The target was a STAS/SEC14 domain-containing protein from Cytophagales.

Target sequence: MPIPIVESQYTSMYYDEEKKLFEQFWYAESKLMTEEDYKQVHLSWVKKLIKHRYNIRRALLDNLHNFFEMSSELQQWHDQHIHQLVVQNLPDGLNLKVAIVASEDFLTQIGIEHTFLKNQQLNSNTYYFTDIREARDWIMKQQV

Starting binder sequence: MSKKEKKEKNEKRDLNFLIKLFKKKVKNKDKEGKIELFDQFSEVIEENFPEHPEFIEKLKKDI

Here is the predicted structure of the unmutated complex.
Amino acid sequence: MPIPIVESQYTSMYYDEEKKLFEQFWYAESKLMTEEDYKQVHLSWVKKLIKHRYNIRRALLDNLHNFFEMSSELQQWHDQHIHQLVVQNLPDGLNLKVAIVASEDFLTQIGIEHTFLKNQQLNSNTYYFTDIREARDWIMKQQV
Amino acid sequence: MSKKEKKEKNEKRDLNFLIKLFKKKVKNKDKEGKIELFDQFSEVIEENFPEHPEFIEKLKKDI
């Protein structure tokens, strides 16, 4: 049974210990999100990762309704403060498999892709999908 | 595989996904909508992947 890590009007995150799966879902209200809201939500989840030592081997990131446009500075911030810490604090962070459902908003999707490109280790294990069922099928077939 | 080769492979993979996304978005657009999307995607590719102008030609196949 998935447990909530962070729940907000903009995005929510869950951990399923049985599946070793981190899930993040974005909501349309994300278009109203500030950069400070963005940082607080993501730092909160990383703080809990470090505290609880979640055994995450798979990530499903559903960005279909992510309408938050990231500045170049925020993309760099996310890589430096979120991706770096996630990789450092997972049991095998170099082999974390990531499935991303692409945003309907092209500018938002470009920001997501640029953020992941900043970390070649993470990006080489990251794949993009237009459909959540394809993404979930793929991520659950990855051997962990 | 060298560091440059890994970066190039990852960029081409991400660009190919953008082409796939473009094809999906243009499918239900009239001629004016297709041109507007083409201009938008082309601008983003030119700004963010300037070493890969060939992907703009791939967009043209769907308009």

All structures here were computed, and every verdict on binding is a prediction from a modelled interface, not a measurement.

## Design 1

Compared with the starting binder, our first parent, R13H/L18E showed a predicted loss of affinity. The binder's R13 had hydrogen-bonded to the target backbone at N123 and T126, while L18 packed against the target's F106, I110 and E113. The variant had no reliable placement. Histidine may lack the reach, and glutamate may suit that partly greasy, partly acidic patch poorly.

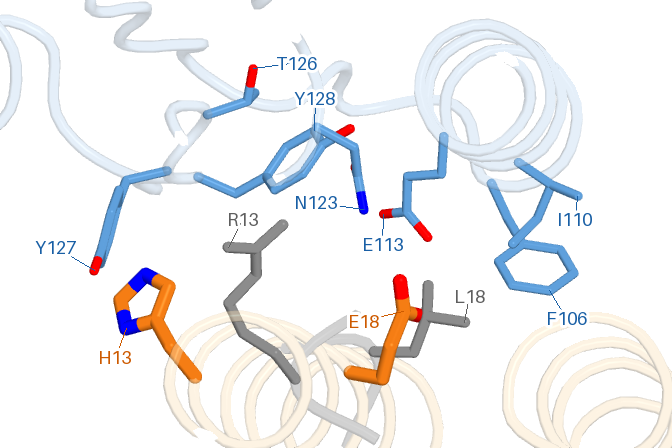
R13H/L18E near target F106, I110, E113, N123 and T126, with old side chains gray, new ones orange and target residues blue. Each close-up shows one of several predicted models, with close polar atoms joined by dashes; the discussion ignores those that don't recur across predictions.

## Design 2

N10S/R13Y/F17H was predicted to reduce affinity relative to the parent. The binder's N10 had only grazed the target, but F17 lay against target A102, Y128, F129 and T130. No dependable pose emerged, perhaps because both that packing and R13's hydrogen bonds were disturbed.

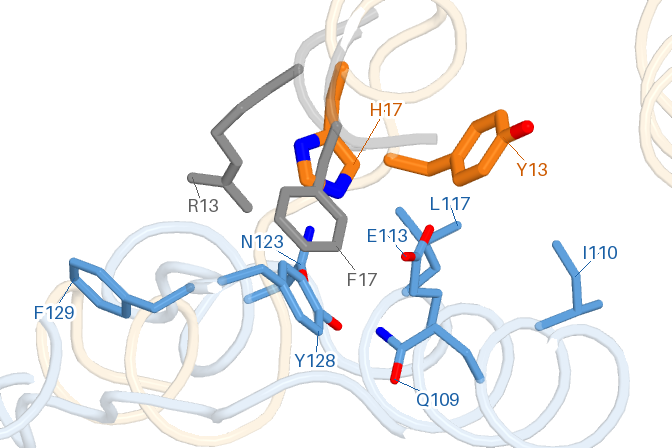
F17H and R13Y, laid onto the parent's pose, near target N123, Y128 and F129.

## Design 3

With K7N/R13Y, the model suggested looser binding than the parent's, and an uncertain placement. The binder's K7 had merely brushed target Q120, so suspicion fell on losing arginine, whose long side chain suits donating hydrogen bonds to backbone carbonyls.

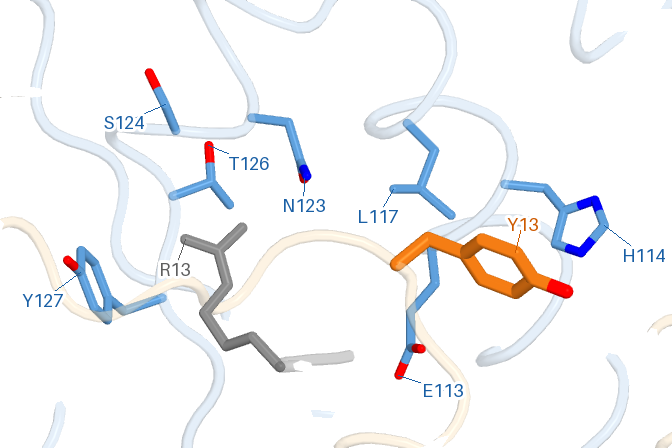
R13Y, laid onto the parent's pose, near target N123, S124 and T126.

## Design 4

Against the parent, D14Y showed a computed drop in affinity. The binder's D14 sat near target E113, so removing its negative charge might have relieved repulsion. Yet the variant could not be placed confidently, hinting that tyrosine was too bulky or that aspartate did something useful.

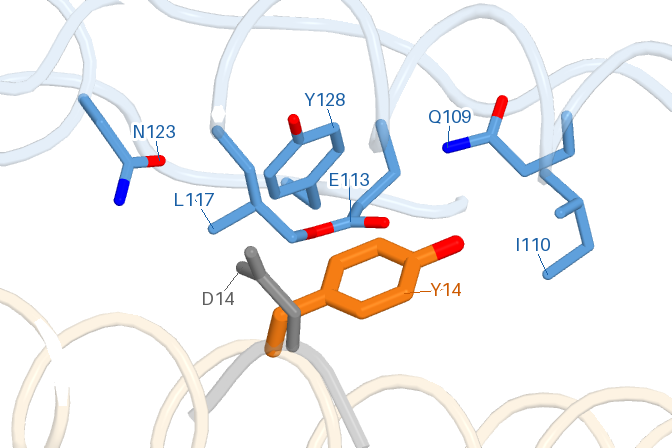
D14Y near target E113, L117, N123 and Y128.

## Design 5

Q40K was predicted to enhance affinity greatly over the parent. On the binder's second helix, glutamine had skimmed target F106 and L107, and lysine skimmed only L107, which explained little. Elsewhere, binder D14 gained packing against target Y128, and binder V44 against L107, suggesting better seating overall. This became the parent.

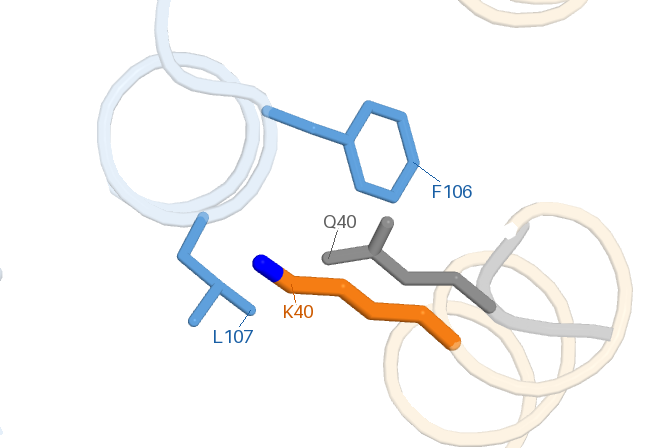
Q40K beside target F106 and L107.

## Design 6

For K3E/D14Y/V44L, the prediction was far looser binding than the new parent's, with no trustworthy pose. The binder's K3 had hardly reached target Q120. However, D14 had hydrogen-bonded to target N123 besides touching Y128, and V44 had nestled against F106, L107 and I110. Two working contacts were thus altered together.

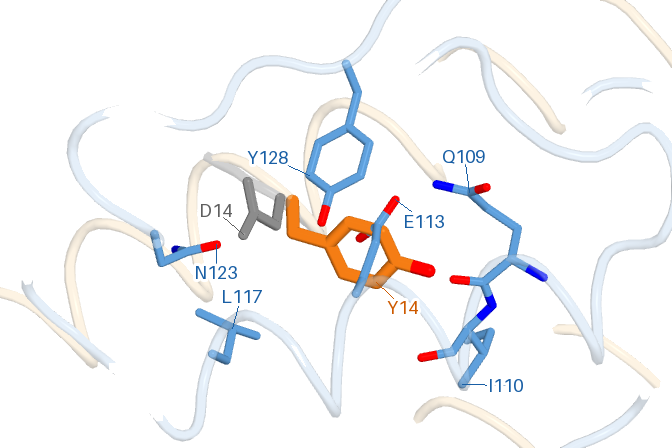
D14Y, laid onto the parent's pose, near target E113, N123 and Y128.

## Design 7

In comparison to the parent, D14Y/V44L showed a large predicted loss of affinity, again without a settled placement. K3E was therefore unnecessary for such a drop. Leucine might have crowded valine's hydrophobic site, but the accompanying D14Y prevented a separate verdict.

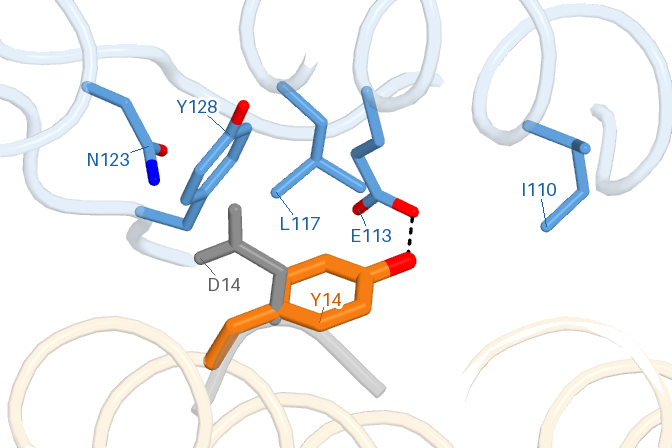
D14Y near target I110, E113, N123 and Y128.

## Design 8

F17L was predicted to reduce affinity sharply from the parent's. This single change removed the binder's ring from target A102, Y128, F129 and T130, and no convincing pose remained. Leucine is also hydrophobic, so the site probably needed phenylalanine's broad, flat shape.

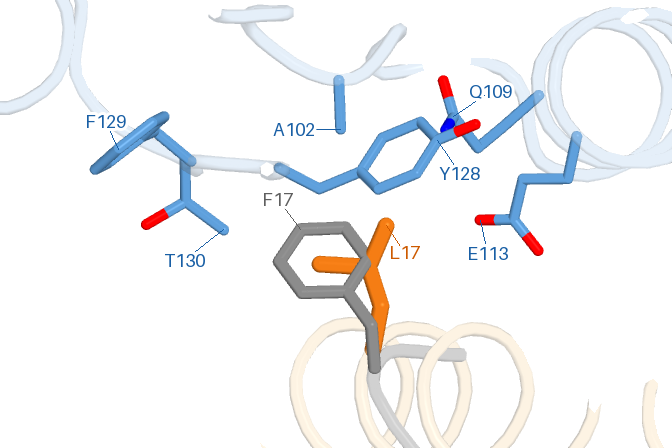
F17L near target A102, Y128, F129 and T130.

## Design 9

With D14Y/F49Y, binding was modelled as much looser than the parent's. F49, in a binder loop, had rested on target H114 and L117. The variant's placement was unreliable, and since D14Y had already lowered predicted affinity alone, the added hydroxyl at 49 could not be judged.

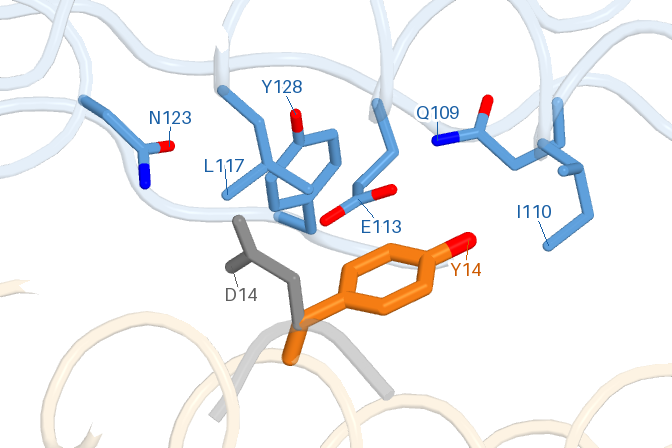
D14Y near target E113, L117, N123 and Y128.

## Design 10

Relative to the parent, L21Y/F49Y/D62F showed a predicted gain in affinity. The binder's L21 had packed against target A102. Tyrosine kept that contact, reached Q109 and hydrogen-bonded to the S103 backbone, a plausible benefit of a larger ring with a polar tip. Binder Y49 only grazed target L117, and position 62, on the third helix, made no consistent contact either way.

Binder R13 and K24 gained hydrogen bonds to the target backbone, and K20 a salt bridge with target E134, while binder E11 and D14 lost contacts. No single change could take the credit, and all three were carried forward.

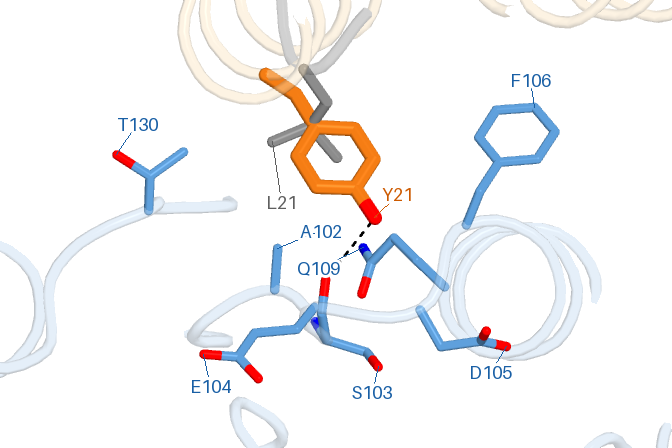
L21Y near target A102, S103 and Q109.

## Design 11

D14Y/F17M was predicted to weaken affinity greatly against this parent, and gave no credible pose. The binder's D14 had been making only glancing contacts, whereas F17 still covered target A102 and Y128 through T130. Flexible methionine may have replaced the ring poorly, though D14Y clouded the comparison.

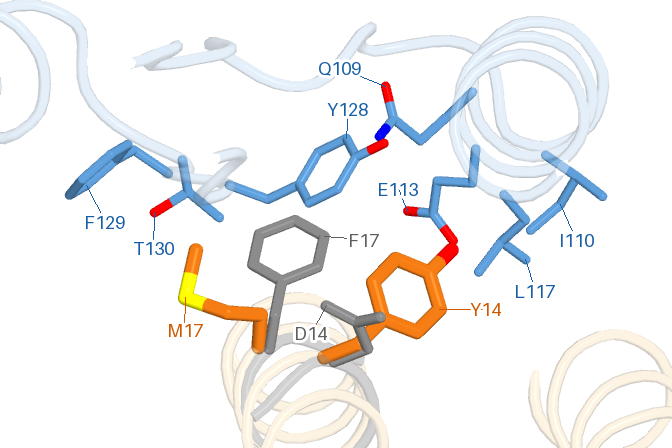
D14Y/F17M, laid onto the parent's pose, near target E113, Y128, F129 and T130.

## Design 12

For L18Y/N48Q, the model indicated far looser binding than the parent's, with doubtful placement. Binder L18 had only brushed target E113, while binder N48 hydrogen-bonded to H114. Tyrosine might not have fitted, or the longer glutamine might have misaligned that bond.

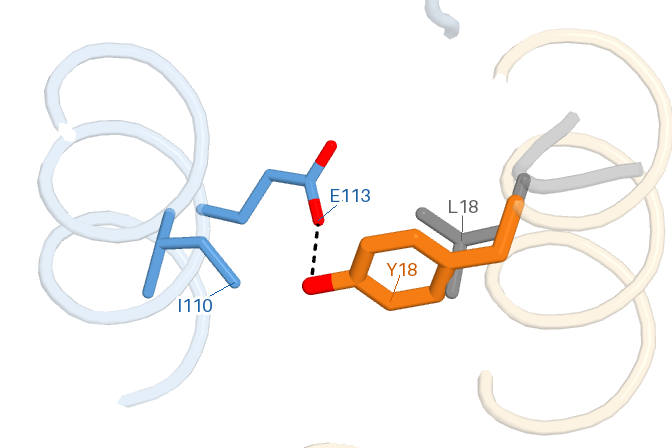
L18Y beside target I110 and E113.

## Design 13

Compared with the parent, F17S showed a steep computed loss of affinity, and no reliable pose was found. Small, polar serine could hardly cover the target surface around Y128 and F129. As with leucine, the result pointed to a need for the ring.

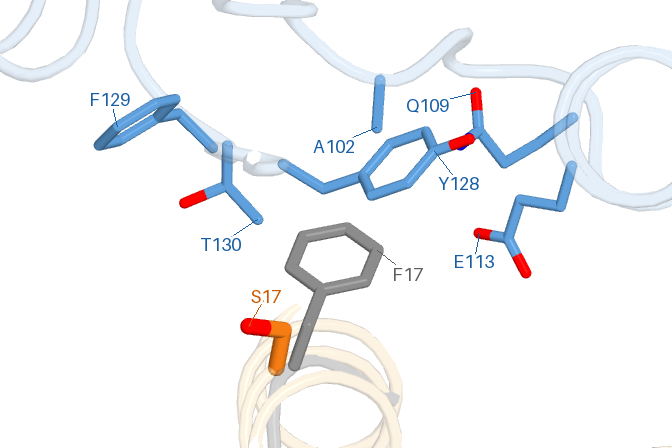
F17S, laid onto the parent's pose, near target A102, Y128, F129 and T130.

## Design 14

L18T/K40R was predicted to cut affinity heavily relative to the parent. Binder position 18 went from grazing target E113 to no lasting contact, while R40 packed against target F106 as lysine had. Threonine is less hydrophobic and less comfortable in helices than leucine, but these small contact differences did not explain so large a drop.

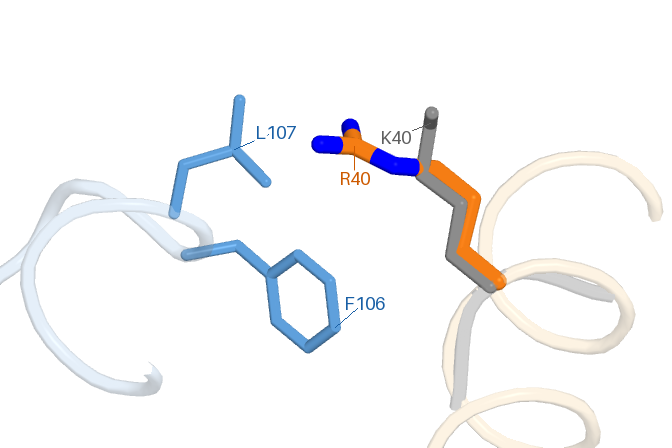
K40R beside target F106 and L107.

## Design 15

With F38L/F41A, binding was predicted to be far tighter than the parent's. On the binder's second helix, position 38 had no persistent target contact before or after, and A41 still packed against target F106 despite losing its ring. Binder E11 regained packing on target L117, and D14 its hydrogen bond to N123, although D14 again approached E113. The added R13, K20 and K24 interactions from design 10 disappeared.

Trimming two bulky side chains may have let the helices settle better against the target, though neither change was tested alone. Both were kept.

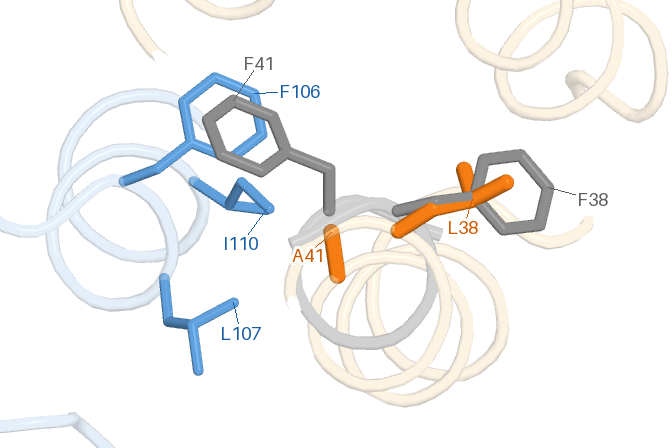
F41A and F38L, with the old binder laid onto the new pose, shown with target F106, L107 and I110.

## Design 16

Against that parent, R13N/D14Y/Y49F showed a large predicted loss of affinity, and the pose shifted. Binder N13 still touched target Y127 but lacked arginine's backbone hydrogen bonds. Y14 hydrogen-bonded to target E113 and packed against E113, L117 and Y128, but gave up N123. F49 retained only target L117, losing tyrosine's packing on I110 and H114 and its bond to the H114 backbone.

Binder N10, Y21 and K25 gained contacts, while E11, F17 and L18 each lost one. The new interactions apparently did not compensate, and the parent stayed.

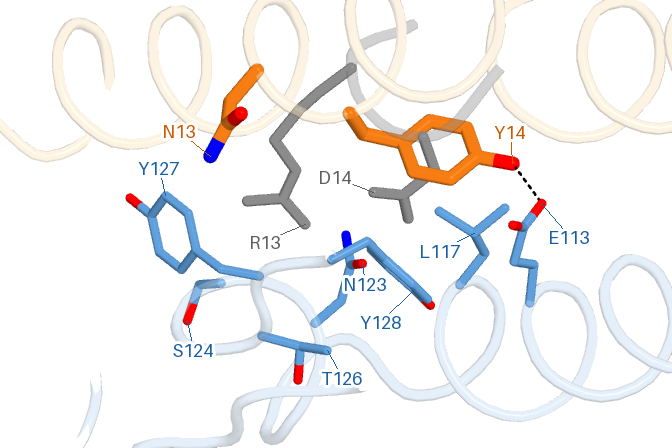
D14Y and R13N near target E113, N123, T126 and Y128.

## What the predictions favored

The best was design 15, carrying L21Y/F38L/Q40K/F41A/F49Y/D62F, with a confidently modelled interface and far higher predicted affinity than the start.

Final binder sequence: MSKKEKKEKNEKRDLNFLIKYFKKKVKNKDKEGKIELLDKASEVIEENYPEHPEFIEKLKKFI

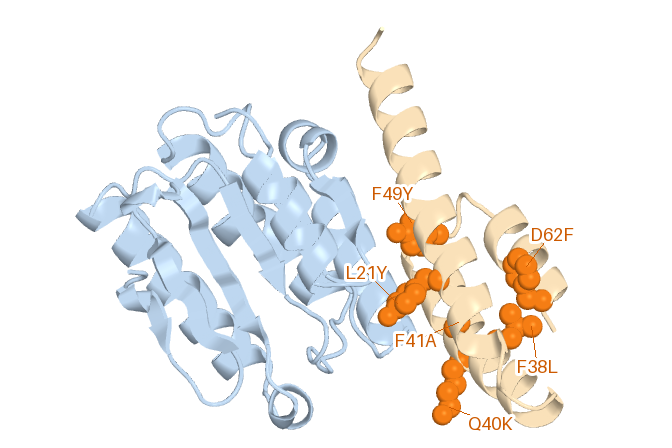
The whole final complex, target pale blue and binder pale orange, with side chains differing from the start as orange spheres.

On the binder's first helix, the predictions favored phenylalanine at 17 against target A102 and Y128 through T130, and arginine at 13 reaching the N123 and T126 backbone. They also favored aspartate at 14, bonding to target N123 despite nearby E113, leucine at 18 against F106 and I110, and tyrosine at 21 bonding to the S103 backbone.

Along the second helix and following loop, the preferred binder offered lysine at 40 and compact hydrophobic side chains, A41 and V44, to the target's F106, L107 and I110 patch, backed by leucine at 38. Its N48 and Y49 supplied hydrogen bonds and packing around target H114.

The clearest predicted things to avoid were losing the ring at binder position 17 and putting tyrosine at 14. Replacing binder R13 or L18 also always accompanied weaker predicted binding, although those changes were never tested alone.